The site on this TIGR03067 domain-containing protein from Planctomycetia mixes greasy strand surfaces with polar, charged loops. An antibody Fv binding here has to cover the hydrophobic side chains while compensating any polar groups it cuts off from water. All structures and binding effects below were computed, and only experiments could confirm them.

Target: MADDESADTKDQTVQGTWVLQSAIAEGSTVLTKGAAEITLGKETYLTRMSGNVVDKGTYIENKNQKPWRMDLVSKQLDGKLQAIYKLEKGQLIVCYAIGKDTMRPKAFDAGRPGVVVITYKRK

Starting Fv: VH: QVQLVQSGAEVKKPGSSVKVSCKASGGTFNSYLISWVRQAPGQGLEWMGGIFRGLGTPNYAQKFQGRVTITADESTSTAYMELSSLRSEDTAVYYCARAEIFYFIATIDYWGRGTLVTVSS VL: DIQMTQSPSTLSASVGDRVTITCRASEGVVNYVAWYQQKPGKAPKLLIYKSSKLQSGVPSRFSGSRSGTEFTLTISSLQPDDFATYYCQQESILSGTFGGGTKVEIK

Folding the sequences together gives this model.
Amino acid sequence: MADDESADTKDQTVQGTWVLQSAIAEGSTVLTKGAAEITLGKETYLTRMSGNVVDKGTYIENKNQKPWRMDLVSKQLDGKLQAIYKLEKGQLIVCYAIGKDTMRPKAFDAGRPGVVVITYKRK
Amino acid sequence: QVQLVQSGAEVKKPGSSVKVSCKASGGTFNSYLISWVRQAPGQGLEWMGGIFRGLGTPNYAQKFQGRVTITADESTSTAYMELSSLRSEDTAVYYCARAEIFYFIATIDYWGRGTLVTVSS
Amino acid sequence: DIQMTQSPSTLSASVGDRVTITCRASEGVVNYVAWYQQKPGKAPKLLIYKSSKLQSGVPSRFSGSRSGTEFTLTISSLQPDDFATYYCQQESILSGTFGGGTKVEIK
Repeated sequence: MADDESADTKDQTVQGTWVLQSAIAEGSTVLTKGAAEITLGKETYLTRMSGNVVDKGTYIENKNQKPWRMDLVSKQLDGKLQAIYKLEKGQLIVCYAIGKDTMRPKAFDAGRPGVVVITYKRK
Repeated sequence: QVQLVQSGAEVKKPGSSVKVSCKASGGTFNSYLISWVRQAPGQGLEWMGGIFRGLGTPNYAQKFQGRVTITADESTSTAYMELSSLRSEDTAVYYCARAEIFYFIATIDYWGRGTLVTVSS
Repeated sequence: DIQMTQSPSTLSASVGDRVTITCRASEGVVNYVAWYQQKPGKAPKLLIYKSSKLQSGVPSRFSGSRSGTEFTLTISSLQPDDFATYYCQQESILSGTFGGGTKVEIK
């Protein structure tokens, strides 16, 4: 199954290495610029902090719905993350919930307990 | 109810190694970080390292890099900390602790009772 | 490794006093700190997590706050049960560094 919808536009793909600009939870910045990097391959991802692997797994995109959806299977969490994401102004923005309520967020709003909004910029 | 059961106290000679076990029981036991923290007599808490249960990758404090090995056995819900080349200053209570993971944040919410390791000639 | 500088190392106070304990992180990469209470011969006990959230079962006289890389534990009205040593810890999955501790002595 091909996951590349356009060979002409690299800015439309999530593949590549992205540097965290912020992670915001419950209205506060939890992680600051440069705290982490995520590398997304075709169907895999790997997250590093200070050069150390802190998570890895697989992901699947679904662009048939707005906001766009991403499902991740995380080794660190031994579980699934139901995310929404967008590509905007050269940034990858990802939003999901961890904890008791893992239901996919409907908006990029870190006010709800357990929800994180992560902003990345290409490396 | 989460419980962390550690192996019993040990008396070791300088230059030897010790391996302390920590079995987690009860509660939700899927994804967490097991941290190892020691406390020498009259001293503060000293983080040694930790291991993700799901990822299986350990991280170590720089002070212990090269002497400590942290492992986990998912089938038995048990983590291990092995400290080699023991010296008298390694005499301490060694705690295992479970940390709930939230993004890349770890909060220790359960502590084992500790394992006294005494290093004496 | 991030360093956590905790002050004071020892604090003497009377029952009813407001007590403030401070930790400073050497870097602002991870902005969450946990606070623990430890009594002699016991494992530490979680009081505050995510810098300001009160753990279940902990009295409301305990509170935590953050300003930049500086984190504060406050006991609004010290009680006899609060005689203990307190530790801060950076809540990082890579490096859970503890502060040096604060021994609170009740007069």

Numbering is sequential along each chain. Antibody residues are marked HC (heavy chain) or LC (light chain), and unmarked residues belong to the target. Each mutant was made from, and compared with, the best design so far, called the template.

## Mutant 1

HC F102K, in CDR-H3, gave a predicted loss in binding. The phenylalanine had rested against A25, I98 and G114, whereas lysine only grazed I98 and G99, and HC F104 lost touch with V54. A charged amine was probably a poor replacement for a ring on this nonpolar patch.

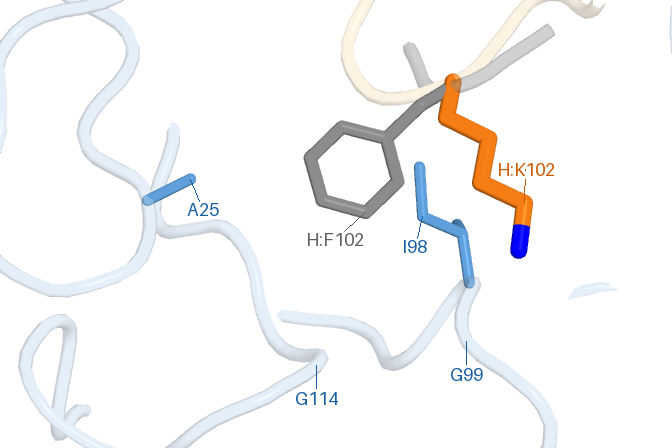
HC F102K near A25, I98, G99 and G114, with the old side chain gray, the new one orange and target residues blue. These views use one predicted model apiece and draw its polar contacts as dashes; the discussion ignores those that don't recur across predictions.

## Mutant 2

With HC L55K in CDR-H2, the predicted loss was large. Leucine had lain across the strand residues V53, V54 and K56, but the mutant could not be placed reliably. Losing hydrophobic cover and bringing a positive charge near K56 may both have hurt.

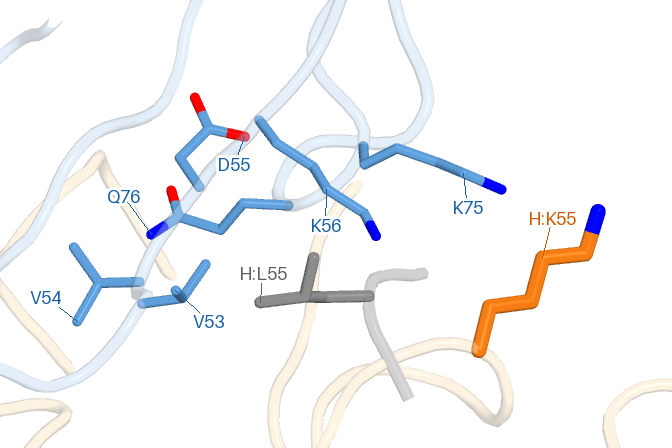
HC L55K, laid onto the template's pose, near V53, V54 and K56.

## Mutant 3

HC G54P, L55A and I101G with LC V29L also produced a large predicted loss. The pose shifted, and none of the new HC residues held a steady contact. LC L29 still met A35, but the backbone hydrogen bonds from LC positions 28 and 29 to T32 disappeared. Trimming HC L55 was a plausible cause, though it was not isolated.

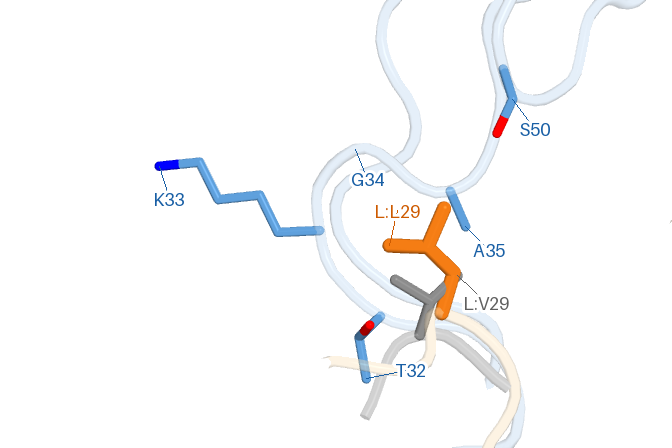
LC V29L beside T32 and A35.

## Mutant 4

HC I101T left predicted binding essentially unchanged, and the template stayed. Isoleucine had only brushed Q76, and threonine only brushed L77, so this CDR-H3 side chain apparently contributed little.

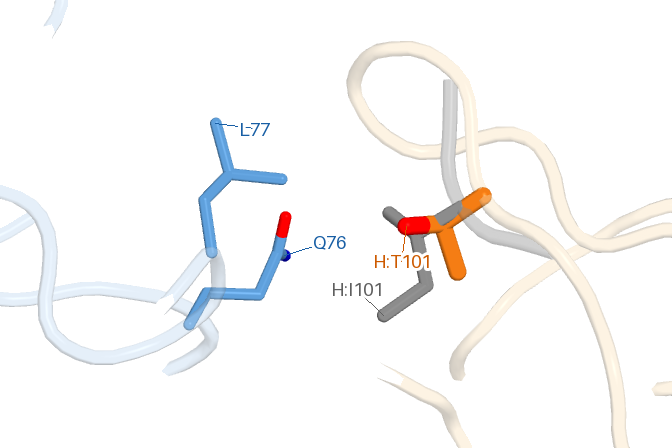
HC I101T beside Q76 and L77.

## Mutant 5

HC G54N brought a predicted gain and became the template. Glycine had hardly reached K75, while asparagine lay against Q76 and hydrogen-bonded to its backbone. The neighbouring HC L55 picked up Q76 too. A short amide likely suited the exposed backbone of this loop.

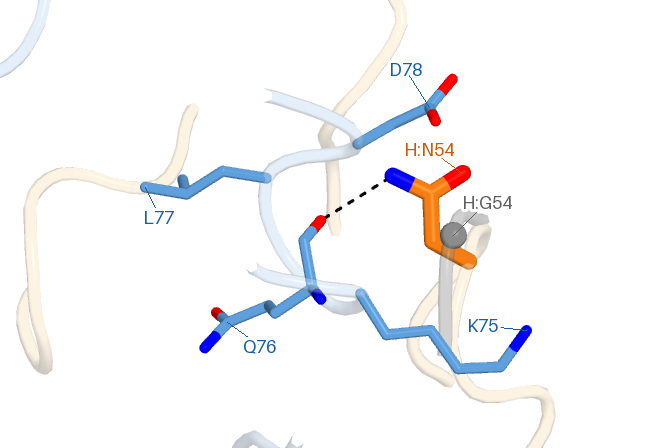
HC G54N beside K75 and Q76.

## Mutant 6

Combining HC N54Q, L55D and N59S with LC V29Q led to a large predicted loss. With no trustworthy pose, the new contacts could not be read. The substitutions altered the amide that had bonded to Q76 and put polar groups where hydrophobic ones had met V54 and A35, any of which could have mattered.

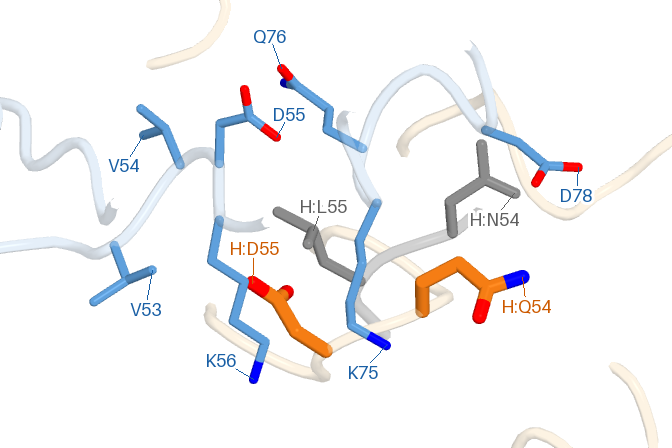
HC L55D and N54Q near V54, K56, K75 and Q76.

## Mutant 7

HC Y103P plus LC L94V yielded a predicted gain, and both were carried forward. The tyrosine had touched L31, Y96, I98 and I118, of which proline kept only Y96. The valine, in CDR-L3, kept M49 but gave up N52 and V54. Meanwhile HC F104 reached I118 and HC N59 settled against N52, although other contacts were lost. The contacts did not readily explain the gain. Proline may have stiffened CDR-H3, but neither substitution was tested alone.

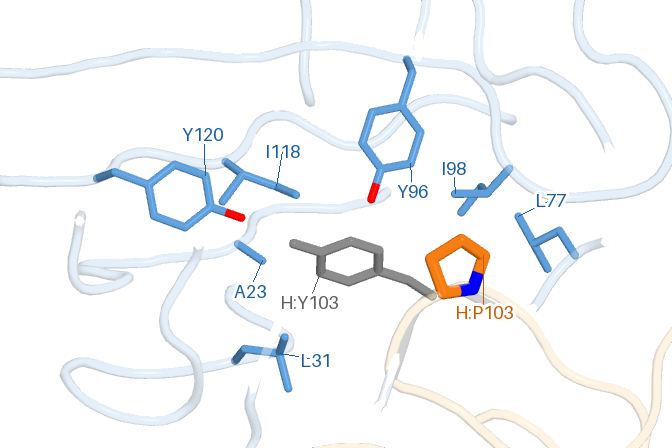
HC Y103P near L31, Y96, I98 and I118.

## Mutant 8

A large predicted loss followed HC Y32H and F104N with LC G28T and N31L. HC F104 had nestled among L31, A36, T47, M49 and I118, and asparagine retained only L31. CDR-L1 lost its hydrogen bonds from positions 28 and 31 to T32, T29 and V30, while HC H32 barely reached D78. A polar group in the hydrophobic patch and the broken bonds were both likely costs.

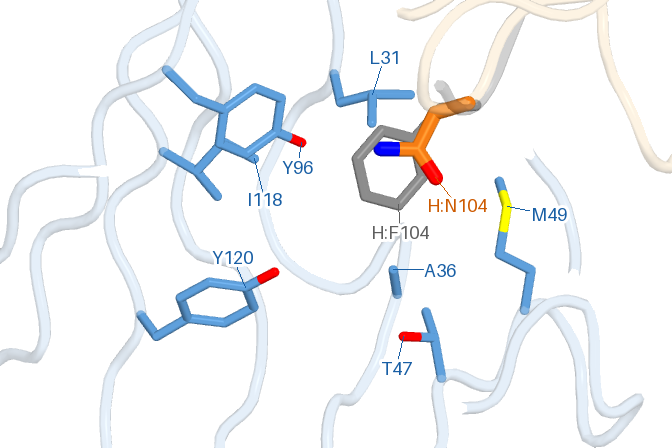
HC F104N near L31, A36, T47, M49 and I118.

## Mutant 9

HC F52A and F104L with LC V29S and Y32F came out as a predicted loss. Alanine gave up V54 and Q76, and leucine covered just L31 and M49. LC S29 preserved the backbone bond to T32, and LC F32 still lay on V30, so thinner packing by the heavy chain was the more visible suspect.

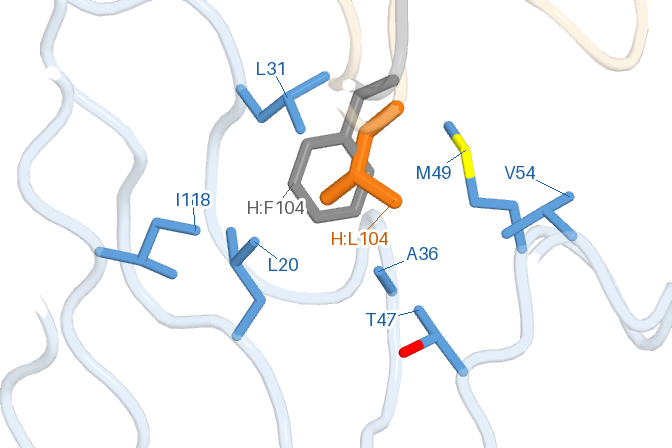
HC F104L near L31, A36, M49 and I118.

## Mutant 10

HC F104M with LC I93L made no real predicted difference and was not kept. Methionine held L31 and found L20 in place of the ring's other partners, while LC L93 covered M49 and V54 as isoleucine had. An aromatic ring thus seemed dispensable at HC 104, perhaps because a flexible hydrophobic chain could adapt to the patch.

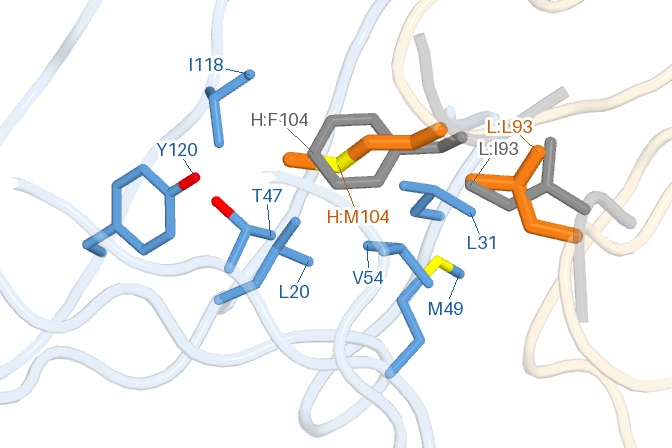
HC F104M and LC I93L near L20, L31, M49 and V54.

## Mutant 11

For HC S31G and F52G with LC G28I and I93V, predicted binding held level, so the template stayed. Both glycines only skimmed the loop at Q76, whose backbone lost its bonds to HC positions 31 and 54. LC V93 kept V54 but not M49, and LC I28 retained the backbone bond to T32. A new hydrogen bond from HC N30 to D78 may have compensated. Evidently the HC F52 ring could be spared in this combination.

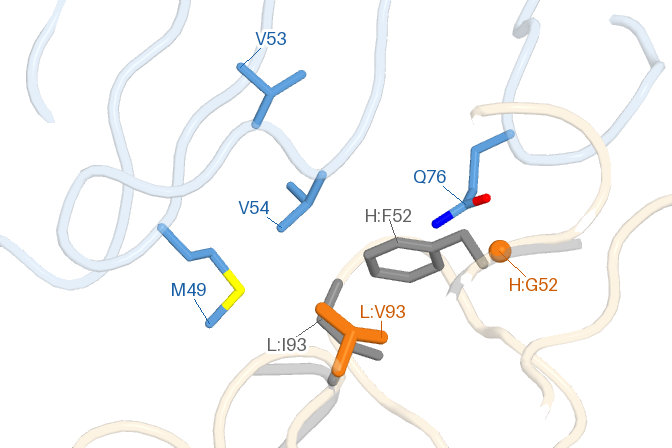
LC I93V and HC F52G near M49, V54 and Q76.

## Mutant 12

HC S31R and F102L together were neutral in the prediction and were set aside. Arginine, in CDR-H1, stayed against L77 but lacked serine's bond to the Q76 backbone. Leucine added I98 to the ring's contact with G99, and HC N30 again bonded to D78. These small changes may have cancelled out.

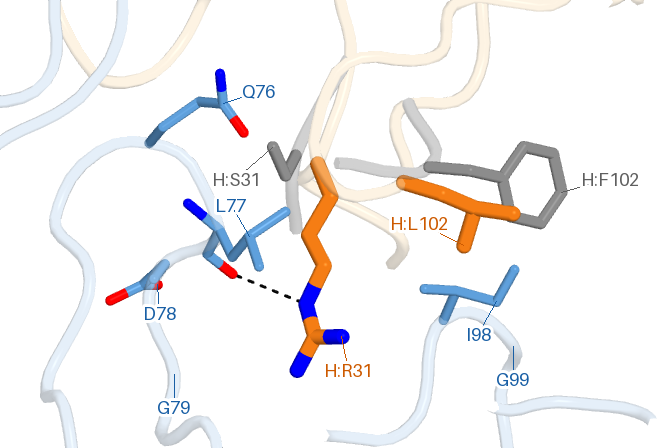
HC S31R and F102L near Q76, L77, I98 and G99.

## Mutant 13

HC I101N gave neither a predicted gain nor a loss and was not adopted. Asparagine replaced packing against Q76 with a hydrogen bond to it, while HC N54 gained a bond to the K75 backbone but stopped packing against Q76. The new bonds may only have repaid the cost of displacing water.

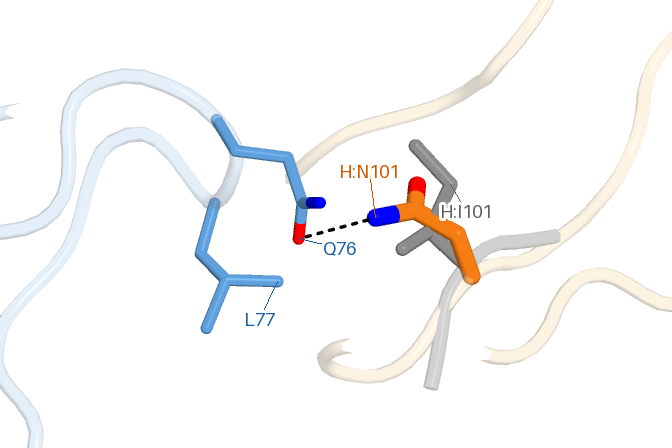
HC I101N beside Q76 and L77.

## Mutant 14

LC N31V with I93Y registered a predicted loss. Tyrosine kept M49 and V54 and added a hydrogen bond to Q76. Valine still touched V30, but CDR-L1 lost its hydrogen bonds to T29, V30 and T32, along with its contact with A35. That loosening probably outweighed the new bond, though either substitution could have caused it.

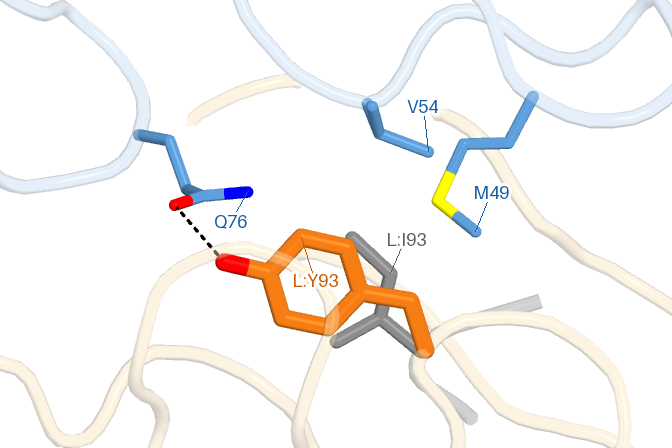
LC I93Y near M49, V54 and Q76.

## Mutant 15

HC F52I and F102W with LC V29L and V30I delivered a predicted gain and became the template. HC I52 kept V54 and released Q76, tryptophan lay on I98 rather than G99, and the HC P103 backbone gained a hydrogen bond to Q76. LC L29 and I30 preserved the contacts with T32, A35 and L31. The larger nonpolar side chains may have fitted more snugly, but none could be credited individually.

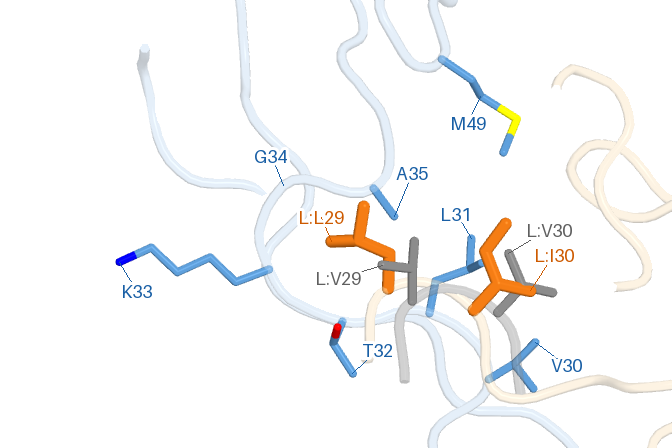
LC V29L and V30I near L31, T32 and A35.

## The best design and what the target wants

Mutant 15 was the best overall, with a confidently modelled interface and a large predicted gain over the start. It carried HC F52I, G54N, F102W and Y103P, and LC V29L, V30I and L94V.

Final Fv: VH: QVQLVQSGAEVKKPGSSVKVSCKASGGTFNSYLISWVRQAPGQGLEWMGGIIRNLGTPNYAQKFQGRVTITADESTSTAYMELSSLRSEDTAVYYCARAEIWPFIATIDYWGRGTLVTVSS VL: DIQMTQSPSTLSASVGDRVTITCRASEGLINYVAWYQQKPGKAPKLLIYKSSKLQSGVPSRFSGSRSGTEFTLTISSLQPDDFATYYCQQESIVSGTFGGGTKVEIK

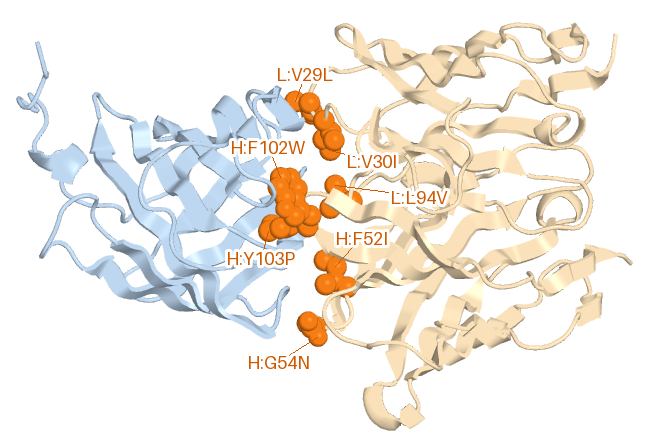
The final complex, with the target pale blue, the Fv pale orange and side chains that differ from the start shown as orange spheres.

The predictions favored hydrophobic cover at three heavy-chain positions: leucine at HC 55 over V54, a large nonpolar residue at HC 102 by I98, and phenylalanine or methionine at HC 104 against L31. Aliphatic residues at LC 93 and 94 completed the packing on V54 and M49.

Among polar contacts, they favored asparagine at HC 54 for the Q76 backbone, the only gain traced to a single substitution, and an intact set of CDR-L1 hydrogen bonds to T29, V30 and T32, with LC N31 retained. Proline at HC 103 and valine at LC 94 were favored as a pair. HC 31, 52 and 101 appeared more forgiving.

Lysine at HC 55 or 102 was clearly disfavored. Every mutant that replaced HC L55 or LC N31, or put asparagine or leucine at HC 104, also showed a predicted loss, although most of those carried other substitutions too.